An arginine gives this site its character: long and positively charged, it lies on a strand beside greasy neighbors, so a binder must offer it negative charge while also covering oily surface. The target is a polyketide cyclase from Planctomycetia, and the sequence shown may be one domain of it.

Target: MKYTVSILIDLPRAEMVELFDNPDNLPCWQRGLQSMQLISGKAGQPGARSRLVFQMGKRRIEMIETITKRNLPAEFDGTYEAAGVFNVVHNRFIAVSASQTRWESDVEFRFSGLFMRFIGLVMKSAFPKQSLQYMQDFKAFAEQGVDVRSL

The binder is a minibinder of 64 residues, with three helices and a short tail.

Starting design: QSLIKAVKLLFKLAKAVEKEEEEEDEEIKDEIKELFEKLVDEFEKLGMKKGVTFLLFFFRFSFI

Predicted structure:
Amino acid sequence: MKYTVSILIDLPRAEMVELFDNPDNLPCWQRGLQSMQLISGKAGQPGARSRLVFQMGKRRIEMIETITKRNLPAEFDGTYEAAGVFNVVHNRFIAVSASQTRWESDVEFRFSGLFMRFIGLVMKSAFPKQSLQYMQDFKAFAEQGVDVRSL
Amino acid sequence: QSLIKAVKLLFKLAKAVEKEEEEEDEEIKDEIKELFEKLVDEFEKLGMKKGVTFLLFFFRFSFI
Repeated sequence: MKYTVSILIDLPRAEMVELFDNPDNLPCWQRGLQSMQLISGKAGQPGARSRLVFQMGKRRIEMIETITKRNLPAEFDGTYEAAGVFNVVHNRFIAVSASQTRWESDVEFRFSGLFMRFIGLVMKSAFPKQSLQYMQDFKAFAEQGVDVRSL
Repeated sequence: QSLIKAVKLLFKLAKAVEKEEEEEDEEIKDEIKELFEKLVDEFEKLGMKKGVTFLLFFFRFSFI
């Protein structure tokens, strides 16, 4: 399953990308993020693999991030995986003006097995909404300093 | 039948999310959270670990 989502951020591209690329900012706009631990490779560079842990109510989920491309300020790509789910994300940052950046994200989900594919099909319309949610959380953080941990 | 209950909950959750996209109602947001928790509970009862992982992976960015 593939889709593209985008959002406009009222910041120059260099400033927006500096905030995006700073791992200390991740808990401010990625809801529930508890830890990010480098497993292998060099932090922030292609081939780097990190274990991410999210708290969601009384439950936790662990996933592995692999950075697959770093060409900032223009693009940044990664993959995210957990049992039965593989997610590919291609991020592009377009300076639409001196003060405004378009963040475009191409997203692919790959599910293993017929059951997981069935769940993905039933929930198909909800996937872009989830991607837009964290992009909107980043917009609020970048433009206004909103921290999702304080909400 | 626990599997049938889980499938019904999955369809209800999918419909509620589509509704929220169109209406942005706090009552719909509460319904989504309730349906999500019930569905995860049903998948856990059935031993469907990959299904639980999917739901958590999928909703990690949501209000939940």

The arginine is the target's Arg59. In the starting design, Glu37, Asp41 and Glu44 on the binder's second helix formed salt bridges with it. The first helix laid Leu10, Phe11 and Ala14 along the target's helical residues Phe118, Ile119 and Val122. The third helix pushed Phe54, Leu56 and Phe57 against the strands, where Phe57 met Ile61, Met63 and Phe109. The structures and the verdicts on binding are all predictions drawn from modeled interfaces, not measurements. Every swap below was made in the binder.

The first step was p.Glu20Met. Glu20, on the first helix, packed on the target's Lys129 and formed a salt bridge with it. Predicted affinity stayed about the same, so the best design so far was unchanged. Met20 made no steady contact with the target. The salt bridge probably added little here, perhaps because it sat at the margin of the interface.

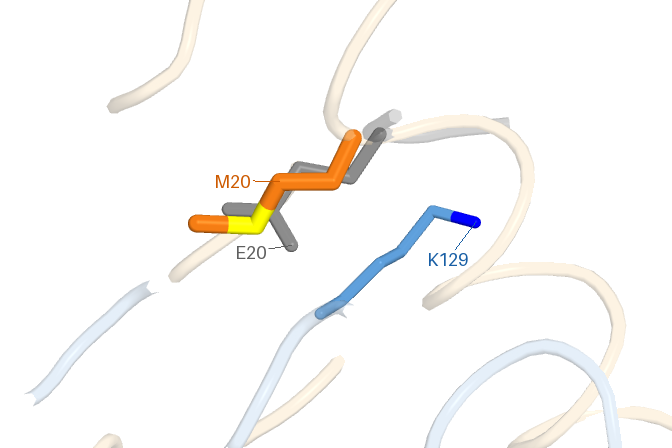
The binder's p.Glu20Met beside the target's Lys129, with the old side chain in gray, the new one in orange and the target in blue. Only one of the repeated predictions is pictured each time, with dashes for its possible hydrogen bonds; some don't hold up in repeat predictions, and the text doesn't count them.

The next step joined p.Phe54Leu + p.Leu56Ile, both on the third helix. Phe54 packed on Val85, Phe111, Met116, Ile119 and Phe127, and Leu56 on Met56, Arg59 and Ile61. Together the swaps were predicted to leave binding roughly as it was, and neither was kept. Leu54 lost only Phe127, and Ile56 held all its old neighbors. Greasy side chains had replaced greasy ones, which likely explains the small effect.

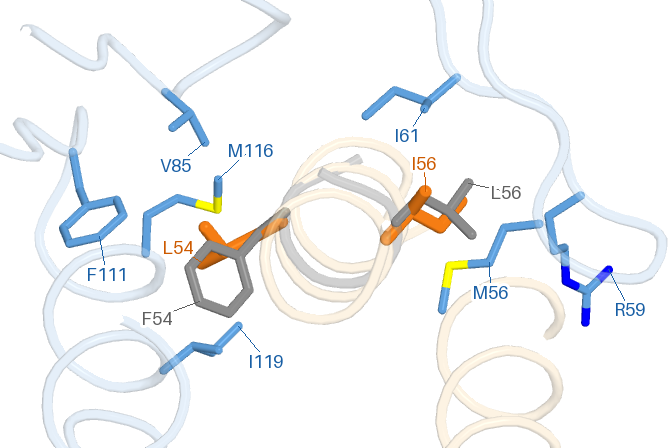
The binder's p.Phe54Leu and p.Leu56Ile near the target's Met56, Arg59, Ile61, Val85, Phe111, Met116 and Ile119.

Then came p.Leu13Ala + p.Glu20Phe on the first helix. Leu13 packed on Met123, while Glu20 held its salt bridge with Lys129. The pair was predicted to bind neither better nor worse to any clear degree, and the best design so far stood. Ala13 still packed on Met123, but Phe20 only grazed Lys129. Elsewhere Glu37 lost its salt bridge with Arg59, while Glu44 packed on that arginine. These mixed changes may have offset one another.

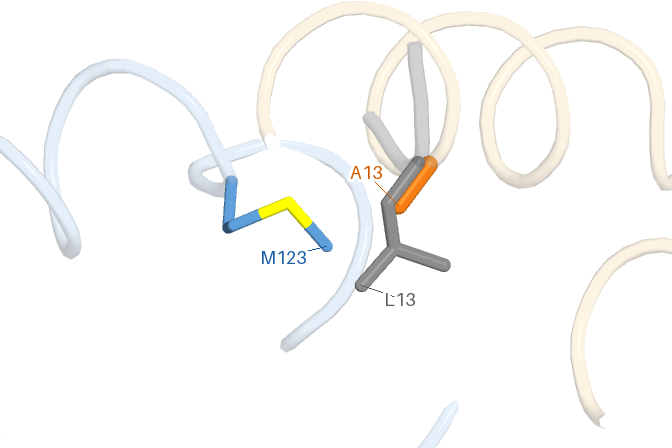
The binder's p.Leu13Ala facing the target's Met123.

The following step was a single swap, p.Gly51Pro, near the start of the third helix. Gly51, with no side chain, made only slight contact with Met116 and Ile119. The new design was predicted to bind better, and it became the best design so far, carrying Pro51 forward. Pro51 packed on Phe115, Met116 and Ile119, and Leu3 gained Phe115, although Phe43 lost Ile119 and Phe57 lost Ala82. The likely gain was nonpolar surface where glycine had offered almost none.

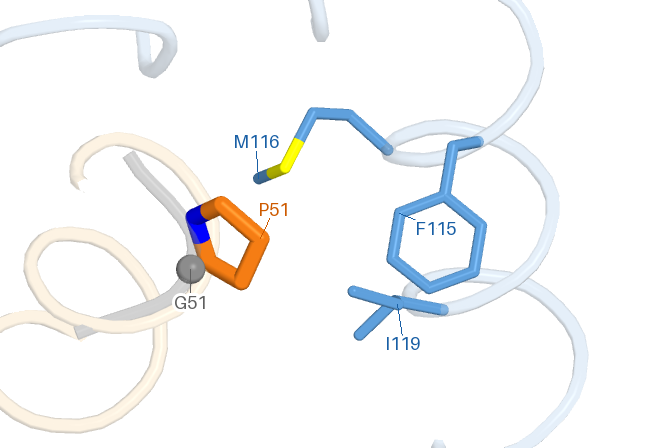
The binder's p.Gly51Pro beside the target's Phe115, Met116 and Ile119.

With Pro51 in place, p.Glu37Tyr + p.Met48Leu was tried. Glu37 formed a salt bridge with Arg59, and Met48, in the loop before the third helix, packed on Phe115. Predicted affinity hardly moved, and the swaps were dropped. Tyr37 lightly touched Met56, Gly57 and Arg59, Leu48 kept a faint contact with Phe115, and Phe43 regained Ile119. With Asp41 and Glu44 still present, the loss of one acid was perhaps tolerable.

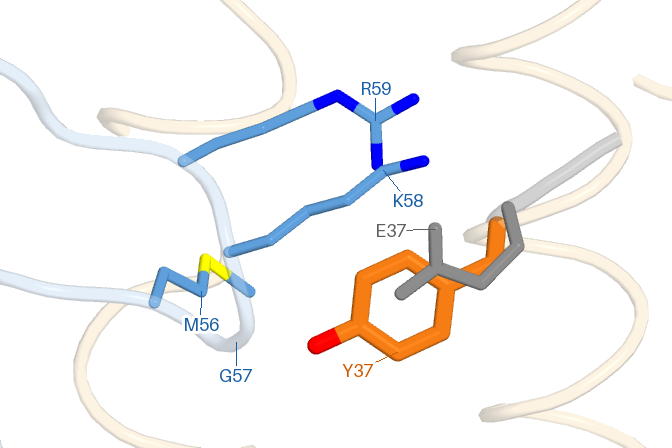
The binder's p.Glu37Tyr near the target's Met56, Gly57, Lys58 and Arg59.

Three swaps came next: p.Lys50Ala + p.Arg60Lys + p.Phe61Leu. Lys50 packed on Ala83, Gly84 and Met116 and hydrogen-bonded to Ser112. In the tail, Arg60 packed on Phe54, Met56 and Met63 of the target, and Phe61 on Gln30 and Tyr134. The combination was predicted to diminish binding, and the best design so far remained. Ala50 kept only Met116, Lys60 only Met56, and Leu61 moved to Phe109. Shorter side chains probably gave up useful reach, though the step cannot say which loss mattered most.

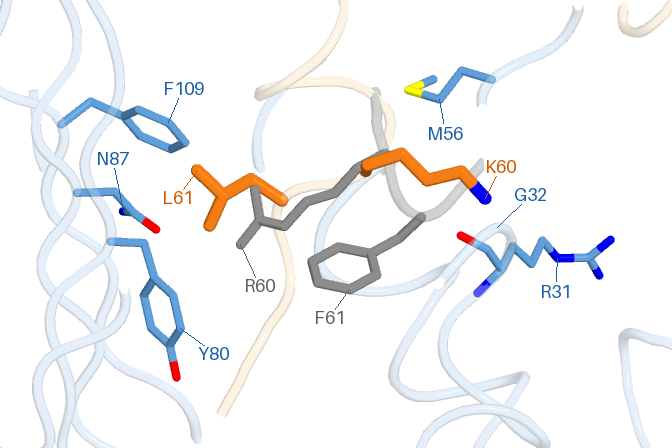
The binder's p.Phe61Leu and p.Arg60Lys, with the old binder laid onto the new pose, near the target's Arg31, Gly32, Met56, Tyr80, Asn87 and Phe109.

The step after that was p.Leu10Val + p.Glu37Arg + p.Phe43Tyr. Leu10 packed on Ile119, Val122 and Met123, Glu37 paired with Arg59, and Phe43 packed on Phe115. Binding was predicted to be much weaker, and all three swaps were set aside. Val10 kept only Val122, Tyr43 still packed on Phe115, and Arg37 found no steady partner. Glu18 also lost its hydrogen bond to Ser125, and Lys50 its packing on Gly84 and Met116. Putting a positive charge near Arg59 was plausibly unhelpful, but its share of the fall is unknown.

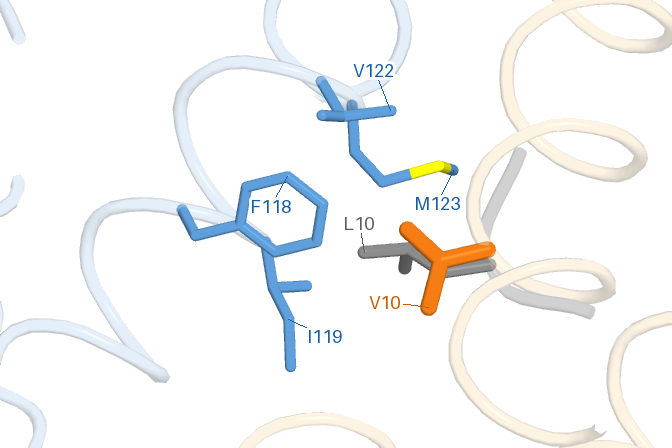
The binder's p.Leu10Val near the target's Phe118, Ile119, Val122 and Met123.

Position 10 was changed again in p.Leu10Met + p.Glu21Phe + p.Phe59Leu. Leu10 had the contacts just described, Glu21 skimmed Ser125, Ala126 and Lys129, and Phe59 packed on Met123 and Gln130. Predicted affinity fell sharply, leaving the best design so far in place. Met10 packed on Phe118 and Ile119 but lost Val122 and Met123. Phe21 gained Lys129 and Leu132, while Leu59 barely reached Met56 and Gln130. Phe58 picked up Met123, yet Glu20 lost its salt bridge with Lys129. Leucine's smaller, nonaromatic side chain may have covered less at position 59.

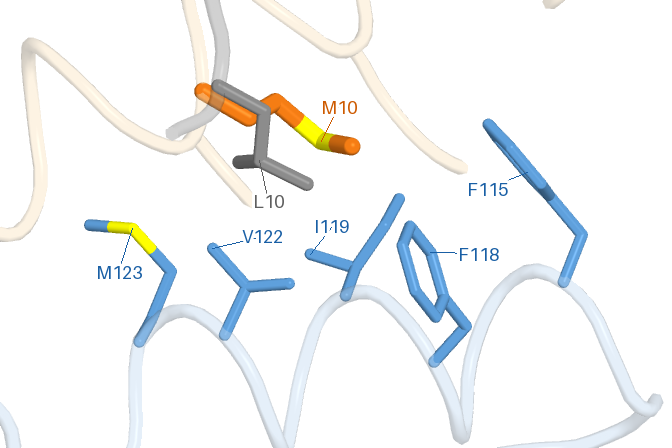
The binder's p.Leu10Met near the target's Phe115, Phe118, Ile119, Val122 and Met123.

Next, p.Leu56Gln + p.Phe58Gln + p.Arg60Trp altered the third helix and the tail. Leu56 packed on Met56, Arg59 and Ile61; Phe58 on Ala126, Phe127 and Gln130; and Arg60 on Phe54, Met56 and Met63. The trio was predicted to bind far more weakly and was not adopted. None of the new side chains could be placed with confidence, so their contacts cannot be compared. Two polar glutamines in largely greasy surroundings are a likely, unproven, cause.

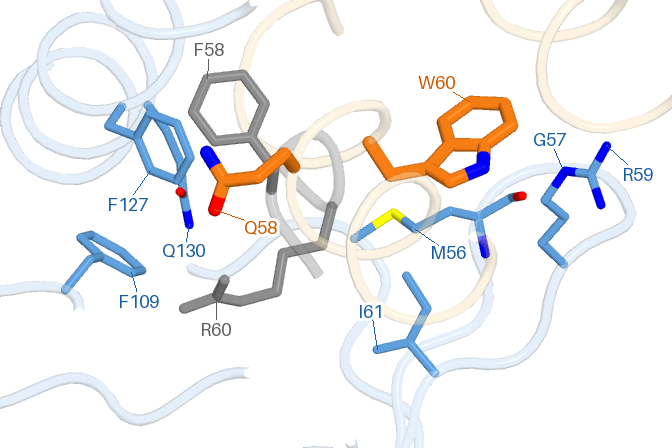
The binder's p.Phe58Gln and p.Arg60Trp near the target's Met56, Gly57, Arg59, Ile61, Phe109, Phe127 and Gln130.

A lone swap, p.Arg60Leu, then tested the tail. Arg60 lay against Phe54, Met56 and Met63. On its own the change was predicted to diminish binding, so Arg60 stayed. Leu60 kept Phe54 and Met56 but lost Met63, even as Phe58 gained Met123. The longer arginine probably covered this patch better than the shorter leucine.

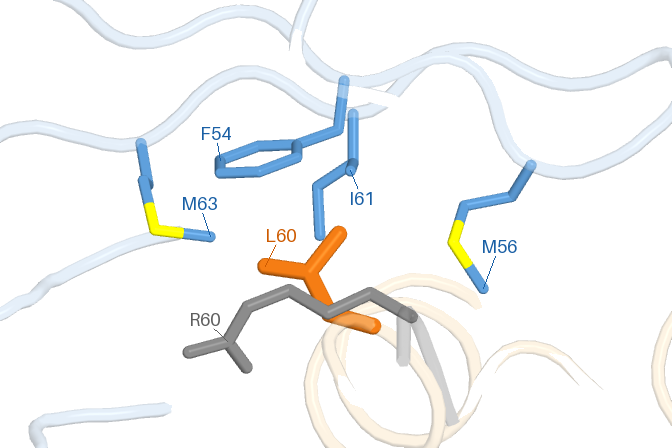
The binder's p.Arg60Leu near the target's Phe54, Met56, Ile61 and Met63.

In p.Glu18Ile + p.Glu37Lys + p.Phe43His, Glu18 packed on and hydrogen-bonded to Ser125, Glu37 held Arg59, and Phe43 covered Phe115. The result was predicted to bind much worse, and the best design so far was kept. The model gave no reliable placement for any of the three replacements. Lysine in place of an acid facing Arg59 would be expected to repel rather than attract, but the swaps were not separated.

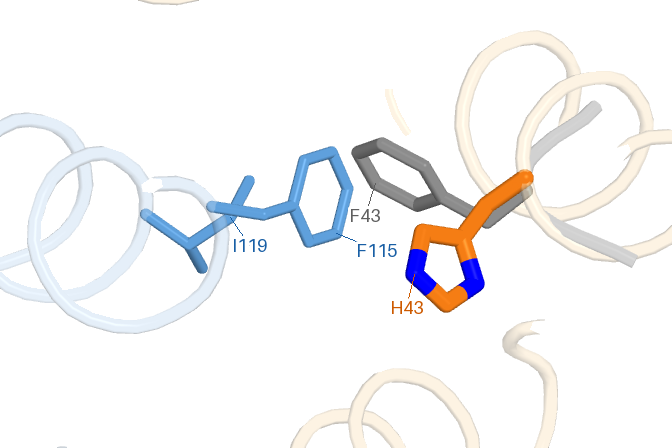
The binder's p.Phe43His near the target's Phe115 and Ile119.

The next step, p.Leu10Ile + p.Ser62Thr + p.Ile64Gln, combined the first helix with the tail. Leu10 packed on Ile119, Val122 and Met123, Ser62 hydrogen-bonded to Gln130, and Ile64 packed on Arg31, Gly32 and Met56. Predicted affinity fell, and nothing was carried forward. Ile10 lost Met123. Thr62 kept its hydrogen bond, and Gln64 kept its packing while adding a hydrogen bond to the backbone of Gln55. Ile10's altered shape may have fitted less well, though the contacts alone do not settle the matter.

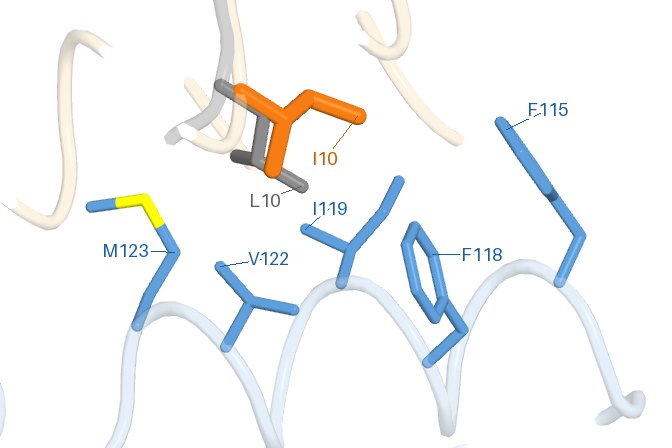
The binder's p.Leu10Ile near the target's Phe115, Phe118, Ile119, Val122 and Met123.

Position 59 returned in p.Glu20Asp + p.Phe59Leu. Glu20 bridged to Lys129, and Phe59 packed on Met123 and Gln130. The pair was predicted to bind more weakly, and the best design so far was retained. Asp20, one carbon shorter, made no steady contact; Leu59 barely touched Met56 and Gln130, while Phe58 gained Met123. Since Met20 alone had cost almost nothing, the loss of Phe59 is the likelier culprit.

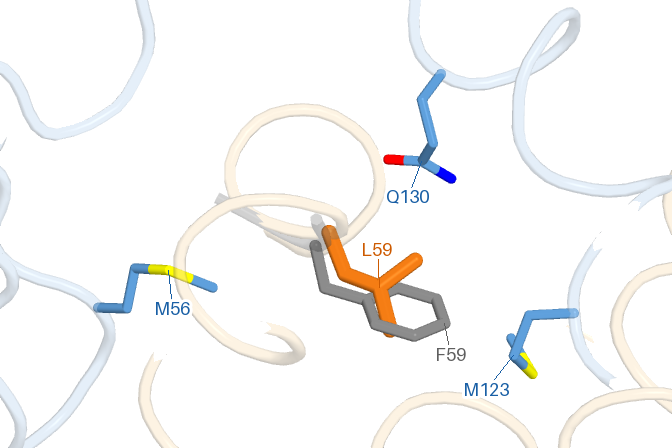
The binder's p.Phe59Leu near the target's Met56, Met123 and Gln130.

Three aromatics then changed at once: p.Phe57Trp + p.Phe58Leu + p.Phe61Thr. Phe57 packed on Ile61, Met63, Tyr80, Val85, Asn87 and Phe109; Phe58 on Ala126, Phe127 and Gln130; and Phe61 on Gln30 and Tyr134. This combination was predicted to boost binding, and all three swaps joined the best design so far. Trp57 kept Met63, Asn87 and Phe109, Leu58 exchanged Gln130 for Met123, and Thr61 met Gln130 and Gln133. Yet Glu18 lost Ser125, Thr53 lost Ala82 and Arg60 lost Met63, so the contacts do not clearly account for the gain. A polar threonine beside glutamines may have helped.

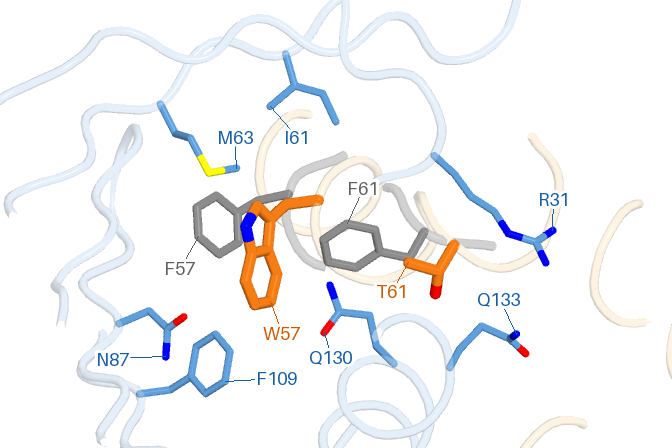
The binder's p.Phe57Trp and p.Phe61Thr near the target's Arg31, Ile61, Met63, Asn87, Phe109, Gln130 and Gln133.

On that background came p.Lys50Glu + p.Phe54Leu. Lys50 packed on Ala83, Gly84 and Met116, and Phe54 on Val85, Phe111, Met116, Ile119 and Phe127. Predicted affinity rose again, and both swaps were carried forward. Glu50 kept its packing and hydrogen-bonded to Ser112, while Leu54 held every former neighbor. Thr53 regained Ala82 and Trp57 regained Ile61. The new hydrogen bond may have contributed, but the two swaps were not tested apart.

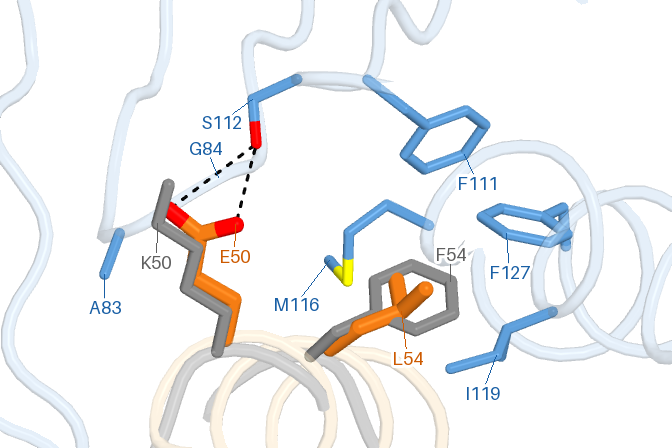
The binder's p.Lys50Glu and p.Phe54Leu near the target's Ala83, Gly84, Phe111, Ser112, Met116, Ile119 and Phe127.

The step that followed was p.Leu10Thr + p.Glu18Lys + p.Phe63Leu. Leu10 now packed on Phe118, Ile119, Val122 and Met123, whereas Glu18 barely touched Ser125 and Phe63 barely touched Met56. The set was predicted to bind worse and was discarded. Thr10 kept only Val122, Lys18 was no closer to Ser125, and Leu63 had no steady contact. Phe43 gained Ile119, and Arg60 gained packing and a hydrogen bond with Tyr134. Threonine's smaller, more polar side chain probably suited the greasy groove poorly.

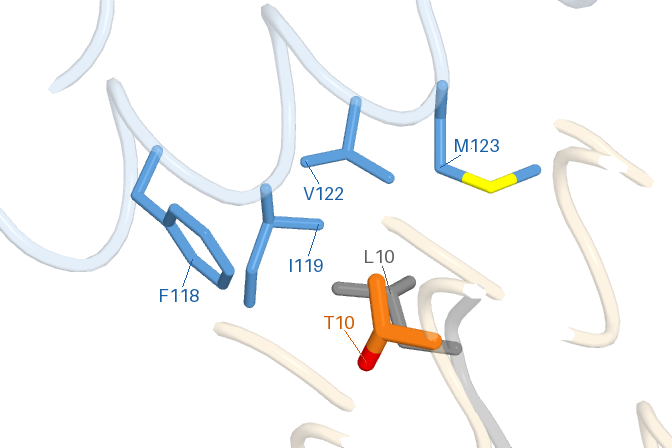
The binder's p.Leu10Thr near the target's Phe118, Ile119, Val122 and Met123.

Next was p.Asp41His + p.Trp57Tyr + p.Leu58Phe. Asp41 formed a salt bridge with Arg59, Trp57 packed on Ile61, Met63, Tyr80, Glu81, Ala82, Val85, Asn87 and Phe109, and Leu58 on Ala126 and Phe127. Binding was predicted to weaken greatly, so the best design so far held. His41 made no steady contact. Tyr57 kept Ile61, Met63, Asn87 and Phe109 and gained a hydrogen bond to Asn87, Phe58 exchanged Ala126 for Met123, and Thr61 hydrogen-bonded to Gln130. Losing the acid at Arg59 and the larger tryptophan surface may both have hurt.

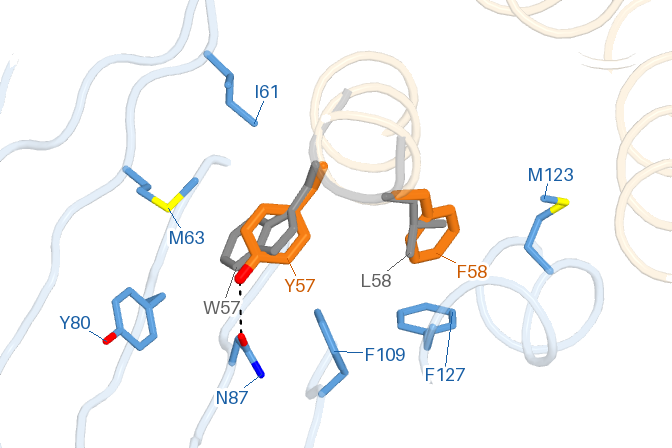
The binder's p.Trp57Tyr and p.Leu58Phe near the target's Ile61, Met63, Tyr80, Asn87, Phe109, Met123 and Phe127.

Another step made p.Leu10Gln + p.Glu44Lys + p.Pro51Gly. Leu10 packed on Phe118, Ile119, Val122 and Met123, Glu44 bridged to Arg59, and Pro51 packed on Phe115, Met116 and Ile119. The trio was predicted to diminish binding severely, and it was rejected. Gln10 kept Leu10's neighbors, but Lys44 placed like charge near Arg59 and Gly51 barely touched Met116 and Ile119. Asp41 lost its salt bridge and Thr53 lost Ala82, despite gains by Phe43 at Ile119, Leu58 at Met123 and Thr61 at Arg31. The clash of charges is a reasonable suspect, but not an isolated one.

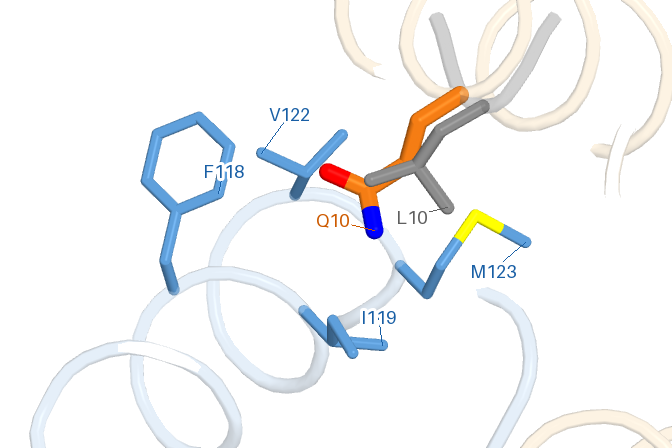
The binder's p.Leu10Gln near the target's Phe118, Ile119, Val122 and Met123.

The overall best was therefore the design that first carried Glu50 and Leu54, together with Pro51, Trp57, Leu58 and Thr61. It was predicted to bind much more tightly than the starting design.

Final design: QSLIKAVKLLFKLAKAVEKEEEEEDEEIKDEIKELFEKLVDEFEKLGMKEPVTLLLWLFRTSFI

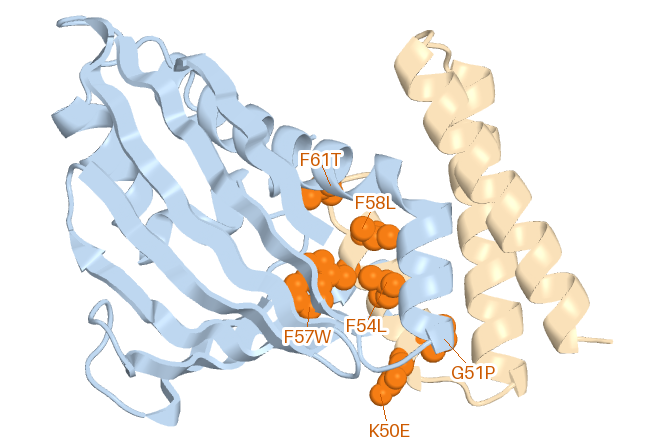
The whole final complex, with the target in pale blue, the binder in pale orange and the side chains that differ from the start as orange spheres.

What the predictions favored was a greasy binder face with charge placed sparingly. Position 10 faced Phe118, Ile119, Val122 and Met123 as leucine; valine, methionine, isoleucine, threonine and glutamine all appeared in weaker designs, though always alongside other swaps. Position 51 wanted proline rather than glycine, the clearest gain because it was tested alone. Position 54 accepted phenylalanine or leucine, and position 56 leucine or isoleucine. Position 57 did best as tryptophan over Ile61, Met63 and Phe109, and position 59 seemed to need phenylalanine, but neither was isolated. Arg60 was worth keeping, since leucine alone weakened predicted binding.

Around Arg59, the predictions favored keeping acids at positions 37, 41 and 44. Tyrosine at 37 was tolerated beside another swap, while positive side chains at 37 or 44 appeared only in much weaker designs. The salt bridge from position 20 to Lys129 looked dispensable. Glutamate at 50, near Ser112, and threonine at 61, near Gln130 and Gln133, came with gains, though in company. The things to avoid, with that same caution, are positive charge facing Arg59, polar side chains against the greasy helix and strands, and small replacements where a broad side chain already covers the surface.